# Binder variants against ribosomal protein uS8m

The target is small ribosomal subunit protein uS8m from Schizosaccharomyces.

Target sequence: MQLHYVFSHLQNSFRARKSLASVPNCNSVLELCAVLYHQGFLSSIQRGDIHGPDALPTITTRQNVATRRLWLGLKYFEGKPVLHYIRAVSKPSRKVNLTPSELLQFAKGRKVSFVNGLEPAEVGIVETKHGIMSIDDAIKNNLGGNVICRVK

Starting minibinder sequence: GPSLSLSDLSAEQLRILAEAVARIPANGRQIVELRDPETGRRYFVDVIKFRLDDDPRSRRFRIIVTFPDGRALEYEQ

The predicted pose of the binder on its target:
């Protein structure tokens, strides 16, 4: 549930031309954002609270955990969002779990499990037993998993 | 809790930190992904880069790396 919220919130934040967007401070969301950052869609990832990124070092505690947020720097090139879209692939009602060989075919653009393969310059993101990573990284590590989203 | 030093990190972890620190603007911060050398598990540290002098041309920085368990690594660059 939190990841689908993040997809919508990111698209809305980019459409609004915001410089920063906050998302829940949880491990799966952080892993997703790390992939987006490494792929060049985000300029930064910082911890903070509901008001903004931390100005001073702040450790997450039991007392403050409910208010902690991740703050994402949104990237623009020549006035346009670097992130064109982020679309869910798996839904709660329909999971798209692919083997490593199926992920490879999907990354090559082949239709797999009734889902169109990745388009040129599109990045796929998959949840594996070793965490959330790009489909390219999953293939390199011979991992399959739940295809979460596609990003361009 | 116990403190950390640079000698507690693997060569690969130090390389990743050095690359990340180089890209952080003065007085900036960034979350950085590291891997546990024994288990291979991913974890995230908070990296803060403070300019030590009031002079904006200074290249002296203090780096603070906060680990998930609350331990901190602090050094000068």
């Amino acid at each position: 549930m939190q990841l689908h919220y993040v997809f919508s919130h990111l698209q809305n934040s980019f459409r609004a031309r915001k410089s920063l967007a906050s998302v829940p401070n949880c491990n799966s969301v952080l892993e997703l954002c790390a992939v987006l950052y490494h792929q060049g869609f985000l300029s930064s990832i910082q911890r903070g609270d509901i008001h903004g990124p931390d100005a001073l070092p702040t450790i997450t505690t039991r007392q403050n955990v409910a208010t902690r947020r991740l703050w994402l720097g949104l990237k623009y090139f020549e006035g346009k969002p670097v992130l064109h879209y982020i679309r869910a692939v798996s839904k709660p009602s329909r999971k798209v779990n692919l083997t490593p060989s199926e992920l490879l075919q999907f990354a090559k653009g082949r239709k797999v499990s009734f889902v169109n393969g990745l388009e040129p310059a599109e990045v796929g993101i998959v949840e594996t037993k070793h965490g959330i990573m790009s489909i390219d990284d999953a293939i390199k590590n011979n991992l399959g998993g739940n295809v979460i989203c596609r990003v361009k | 809790g116990p403190s950390l030093s640079l000698s507690d990190l693997s060569a690969e972890q130090l390389r990743i930190l050095a690359e990340a620190v180089a890209r952080i603007p003065a007085n900036g911060r960034q979350i950085v992904e590291l891997r546990d050398p024994e288990t291979g598990r991913r974890y995230f540290v908070d990296v803060i880069k403070f300019r030590l002098d009031d002079d904006p041309r200074s290249r002296r920085f203090r780096i603070i790396v906060t680990f998930p368990d609350g331990r901190a690594l602090e050094y000068e660059q």

All structures and outcomes here are computed predictions, and none has been checked by experiment.

## The first two strands and the target's helix and strand

Might the binder's F44M variant be expected to bind the target more poorly than the starting design? Yes, far poorer binding is expected. F44, on the binder's second strand, rests against L30, E31 and A34 of a target helix. With methionine there, the binder cannot be placed reliably on the target. A flexible chain probably covers this patch less well than a broad, rigid ring. The starting design remains the current lead.

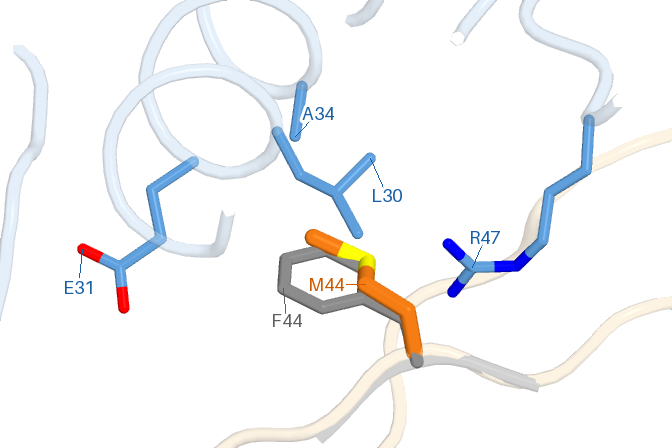
F44M is laid onto the earlier design's pose, with the old side chain gray, the new one orange and target residues L30, E31, A34 and R47 blue. The close-ups each come from a single predicted structure, whose polar contacts are dashed; the discussion ignores those that don't recur across predictions.

Is Q30L a neutral replacement as far as binding goes? No, it is predicted to be detrimental. Q30, on the binder's first strand, lies against target Y37 and S44 and hydrogen bonds to the backbone of target I45. The variant has no dependable pose and is set aside. Leucine lacks glutamine's amide, so loss of that hydrogen bond is a plausible cause.

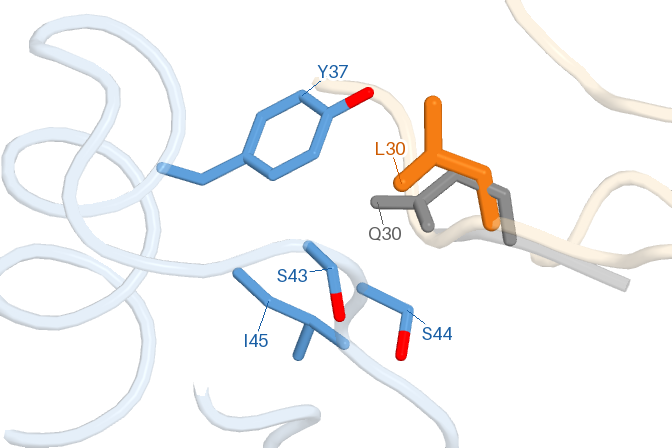
Q30L is shown with target Y37, S43, S44 and I45.

How does the variant with R29S, I31Q and E33M fare compared with the current lead? It fares far worse in the prediction. In the lead's first strand, R29 reaches target Q46, D54 and A55, while E33 only grazes target A34 and H38. Binder I31 nestles among target L30, I45, Q46 and R47, pairing its backbone with that of I45. A polar glutamine may suit this partly hydrophobic site badly, but with three replacements and no clear pose, the blame cannot be assigned.

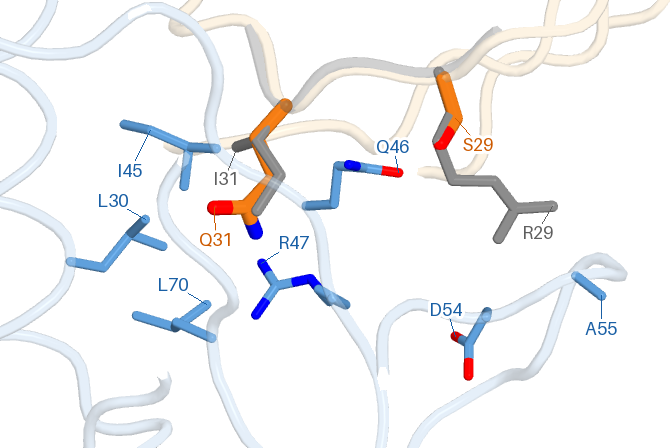
R29S and I31Q are laid onto the earlier pose near target L30, I45, Q46, D54 and A55.

Might R29P with I31V be expected to weaken binding? Yes, weaker binding is expected, and the lead stands. The variant's placement is too uncertain to show what becomes of the first strand's contacts. Proline has no backbone NH and tends to distort strands, while the shorter valine may fill less of the space by target L30 and I45. Either could contribute.

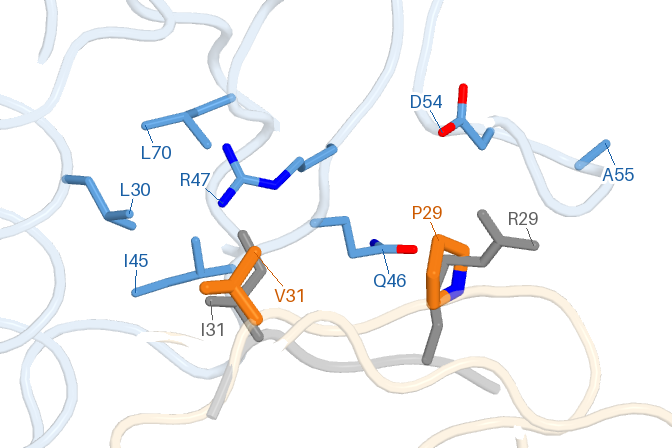
R29P and I31V are shown with target L30, I45, Q46, D54 and A55.

Is R29S on its own neutral for binding? No, it is predicted to be beneficial, and this variant becomes the current lead. The arginine lies along target Q46, D54 and A55, hydrogen bonding to the backbones of the last two, whereas serine only brushes target I45 and Q46. Binder R42 also loses its contact with target G131. These losses do not explain the gain. The result does suggest that the earlier trouble with R29S, I31Q and E33M lies in one or both of the other replacements.

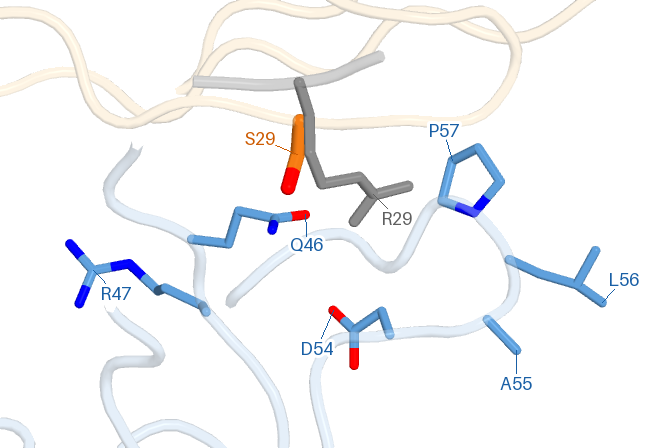
R29S is shown with target Q46, R47, D54, A55, L56 and P57.

How does the pairing of I31K and D46W compare with the current lead? It is predicted to fare far worse, and no trustworthy pose emerges. In the lead, I31 sits against target L30, I45 and R47, and D46 on the second strand forms a salt bridge with that same arginine. Lysine brings a charge to a largely nonpolar contact, and tryptophan trades the acid for a bulky ring. Both are plausible liabilities, but their effects are not separated here.

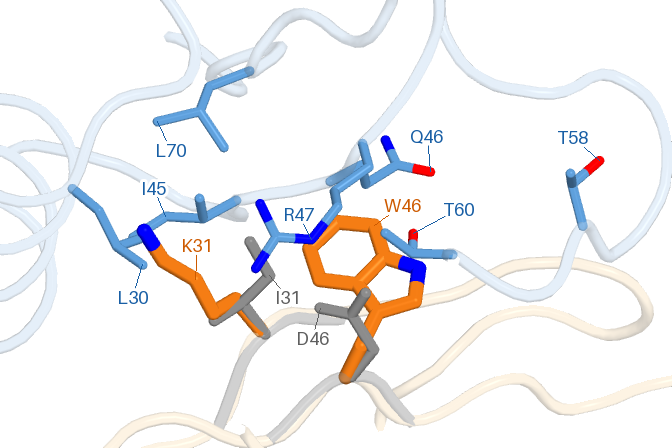
I31K and D46W are laid onto the earlier pose near target L30, I45, Q46 and R47.

Should poorer binding be expected from S29L, F44I and K49L together? Yes, it should be much poorer. In the lead, S29 makes only light contact, K49 has no consistent partner, and F44 covers the target helix at L30, E31 and A34. The variant finds no convincing position. Given the F44M result, loss of the ring is the likeliest cause, though the other replacements may add to it.

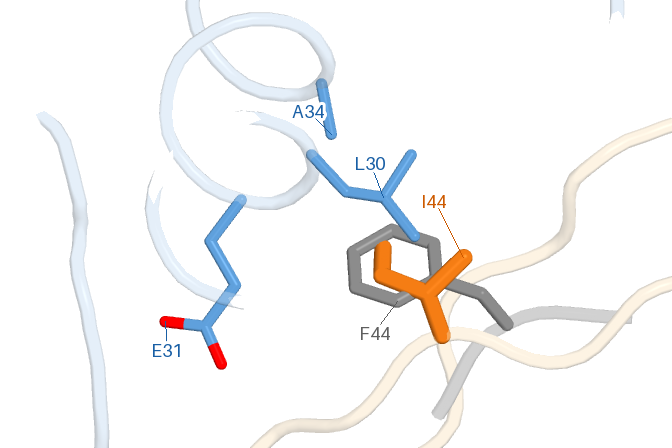
F44I is shown with target L30, E31 and A34.

Is the combination of Q30M, I31A and E33N neutral? No, it is computed to be strongly detrimental. In the lead, Q30 and I31 both hydrogen bond to the backbone of target I45, and E33 hydrogen bonds to target H38. The variant's contacts cannot be read with confidence. Methionine lacks glutamine's amide, alanine offers little bulk to target L30 and I45, and asparagine has a shorter reach than glutamate, so the strand may lose its grip in several places.

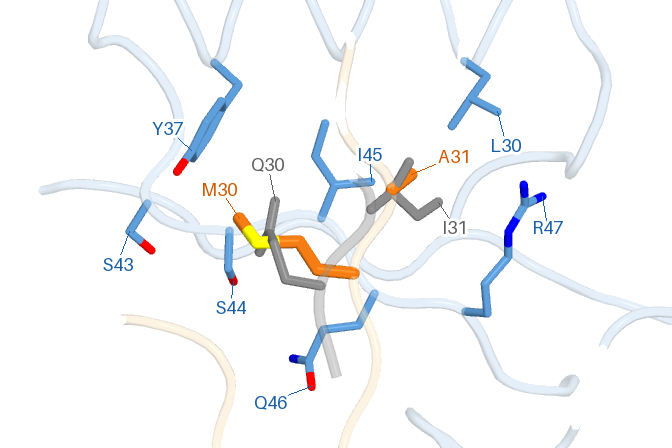
Q30M and I31A are shown with target L30, Y37, S44, I45 and R47.

How does the variant with N27F, R42V and F44M fare against the current lead? Far worse, by prediction, with no settled pose. Binder N27 merely skims target P57 in the lead, but R42 forms a salt bridge with target E31 and a hydrogen bond to the backbone of target I132. A valine side chain can supply neither. Still, F44M is very damaging alone, so this variant does not reveal what the arginine is worth.

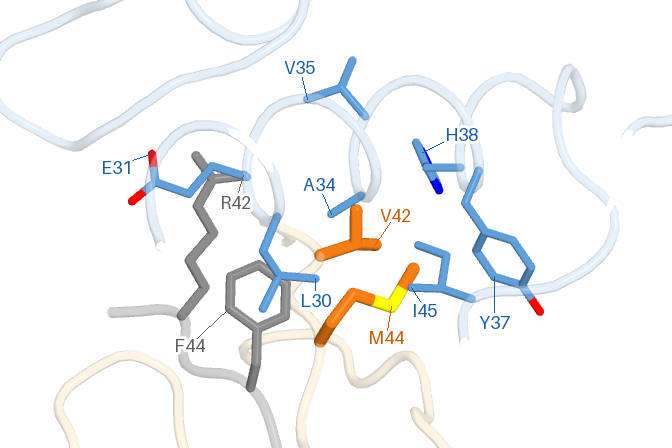
R42V and F44M are shown with target L30, E31, A34, Y37 and H38.

Might the I31Y variant be expected to bind more poorly? Yes, far more poorly. The isoleucine's fit against target L30, I45 and R47 gives way to an uncertain placement of the whole binder. Because this replacement comes alone, it shows that binder position 31 is sensitive. Tyrosine's large, polar-tipped ring probably crowds the site and may disturb the backbone pairing with target I45.

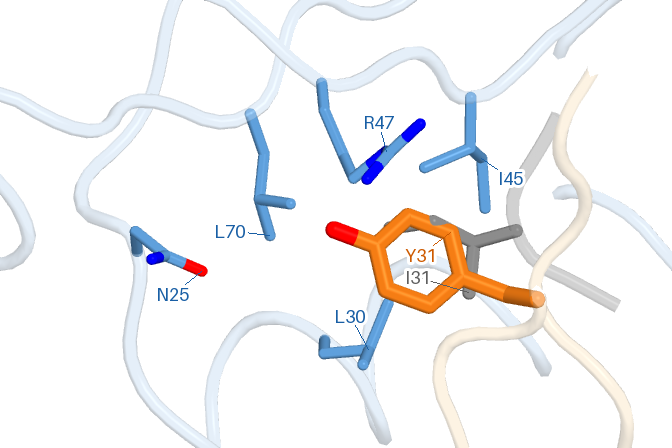
I31Y is shown with target N25, L30, I45, R47 and L70.

## The wider face of the binder's sheet

Are T66L and A72T together neutral for binding? No, they are predicted to be beneficial, and both join R29S in the current lead. On the binder's third strand, T66 hardly reaches target I59, whereas leucine settles against it. Binder position 72, on the fourth strand, has no lasting target contact before or after. The added hydrophobic contact is the likelier explanation, although neither replacement is tested alone.

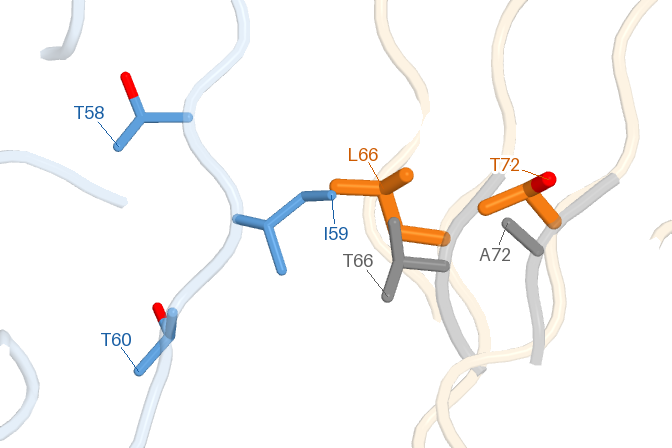
T66L and A72T are shown with target T58, I59 and T60.

How does the variant carrying E33W, F44Y and D46R fare beside the current lead? It is predicted to fare far worse, and its position on the target is unresolved. The lead's E33 lightly touches target A34, its F44 rests on the same helix, and its D46 pairs with target R47. Arginine at binder position 46 would put like charges together, while the tyrosine hydroxyl and the tryptophan might crowd the helix. Any of these could matter.

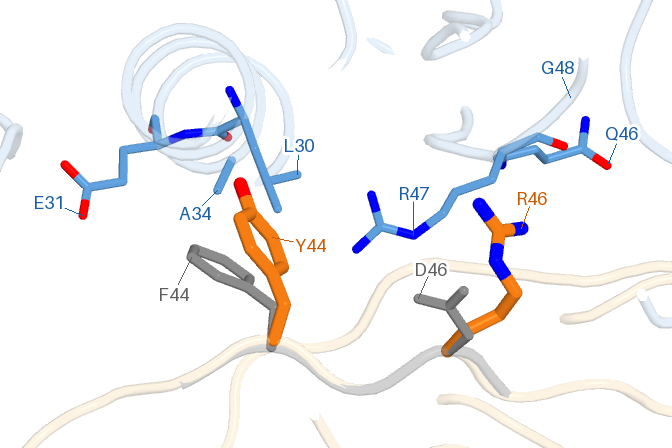
F44Y and D46R are laid onto the earlier pose near target L30, E31, A34 and R47.

Might R42S, F44V and D46Q together be expected to weaken binding? Yes, much weaker binding is expected, and the lead is unchanged. These second-strand replacements remove the charges that pair with target E31 and R47, along with the ring that lies on the helix. No reliable pose remains. The result fits an important role for this row of side chains without ranking its members.

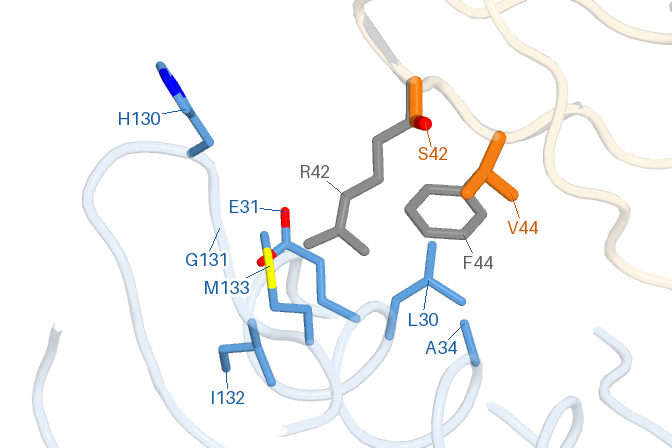
R42S and F44V are laid onto the earlier pose near target L30, E31, A34, G131 and I132.

## The target loop around P57 and the binder's periphery

Is the set of P25E, I48F and F50R neutral as far as binding goes? No, it is modelled as beneficial, and all three enter the current lead. Binder I48 touches only target P57, while the larger phenylalanine spreads across target D54, L56 and P57. At binder position 50, contact with P57 is exchanged for a hydrogen bond to the backbone of target A55. Position 25, in a binder loop, has no stable contact either way.

Elsewhere, binder I64 and L66 now meet target P57, and binder R42 regains target G131. Fuller coverage of the target loop may account for the gain, but no single replacement can claim it.

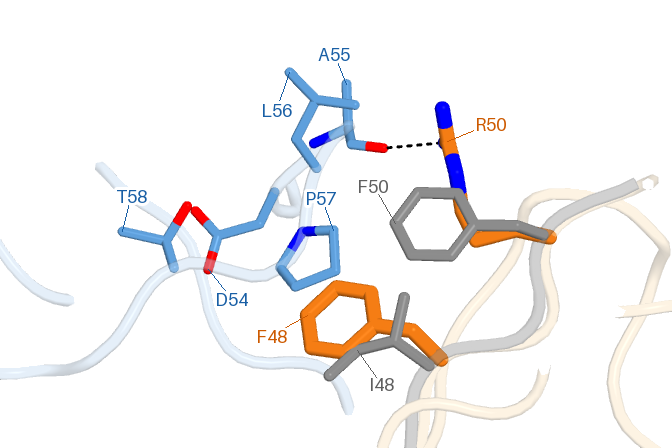
I48F and F50R are shown with target D54, A55, L56, P57 and T58.

How does the L66H variant fare compared with the current lead? It fares about equally in the prediction, so leucine stays. Both side chains lie against target P57, T58 and I59, and histidine adds a hydrogen bond to the T58 backbone. Binder R50 picks up target P57, while binder F48 loses target D54. Reaching the loop may matter more here than being strictly hydrophobic, and an extra hydrogen bond need not bring a net gain.

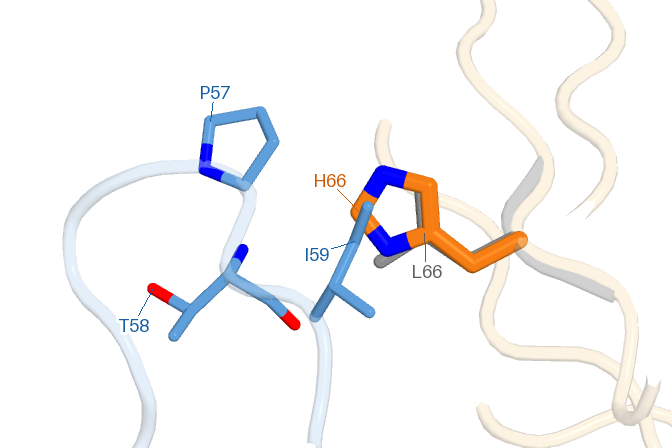
L66H is shown with target P57, T58 and I59.

Might the R50L variant be expected to bind more poorly? No, predicted binding is similar, and the lead keeps its arginine. Leucine gives up the hydrogen bond to target A55 and leans on target P57 instead, while binder R42 loses touch with target G131. The two ways of meeting the loop seem roughly equivalent, which suggests that the arginine's hydrogen bond is dispensable.

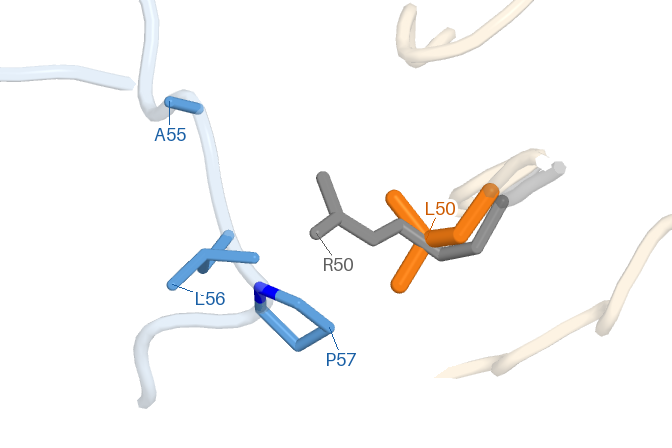
R50L is shown with target A55, L56 and P57.

Is E74V a neutral replacement for binding? Yes, it is predicted to be about neutral, and it is not carried forward. Neither glutamate nor valine at this position on the binder's fourth strand keeps contact with the target, which probably explains why removing the charge matters so little.

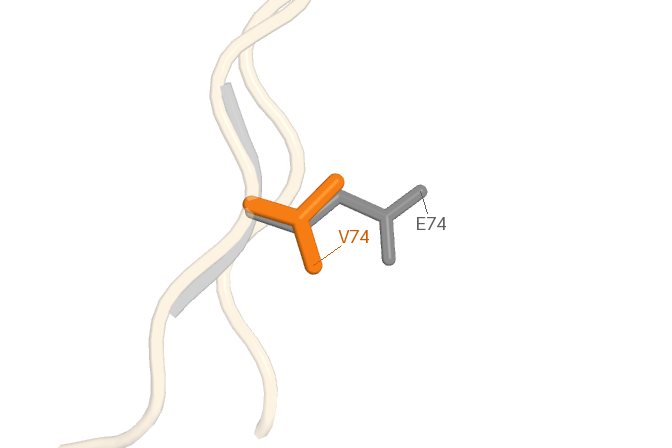
E74V is shown with no target residue near enough to be drawn.

## What the target wants from a binder

The best design overall carries P25E, R29S, I48F, F50R, T66L and A72T. It is predicted to bind far better than the start, with a confidently modelled interface.

Final sequence: GPSLSLSDLSAEQLRILAEAVARIEANGSQIVELRDPETGRRYFVDVFKRRLDDDPRSRRFRIIVLFPDGRTLEYEQ

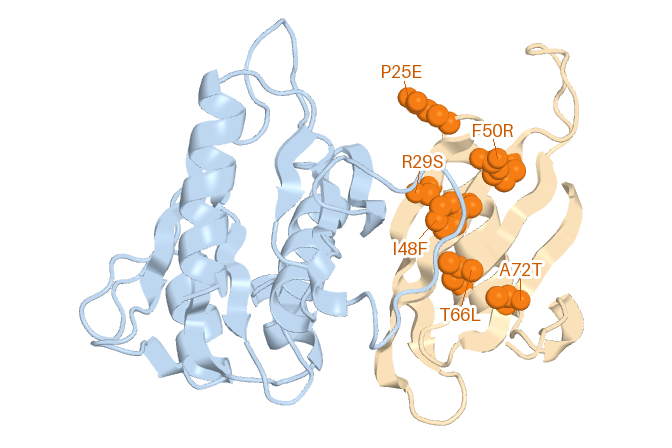
The final complex shows the target in pale blue and the binder in pale orange, with side chains that differ from the start as orange spheres.

The predictions favor a core built on binder Q30, I31 and F44. Glutamine supplies a hydrogen bond to the backbone of target I45, isoleucine fits beside target L30 and I45 while pairing backbones, and phenylalanine covers the target helix. Binder R42 and D46 flank this core with charges complementary to target E31 and R47. Keeping them is prudent, though they are replaced only alongside other residues.

At the target loop from D54 to I59, the predictions favor side chains large enough to make contact, with an aromatic ring at binder position 48 and leucine or histidine at 66, supported by I64. The evidence for these gains comes from combined replacements. Binder position 50 accepts arginine or leucine, position 74 accepts glutamate or valine, and position 29 does better with serine than with arginine.

The predictions argue most directly against methionine at binder position 44, tyrosine at 31 and leucine at 30. Less directly, they discourage smaller or polar residues at 31, other substitutes for F44, proline in the first strand, and removing or reversing the charges that form the salt bridges.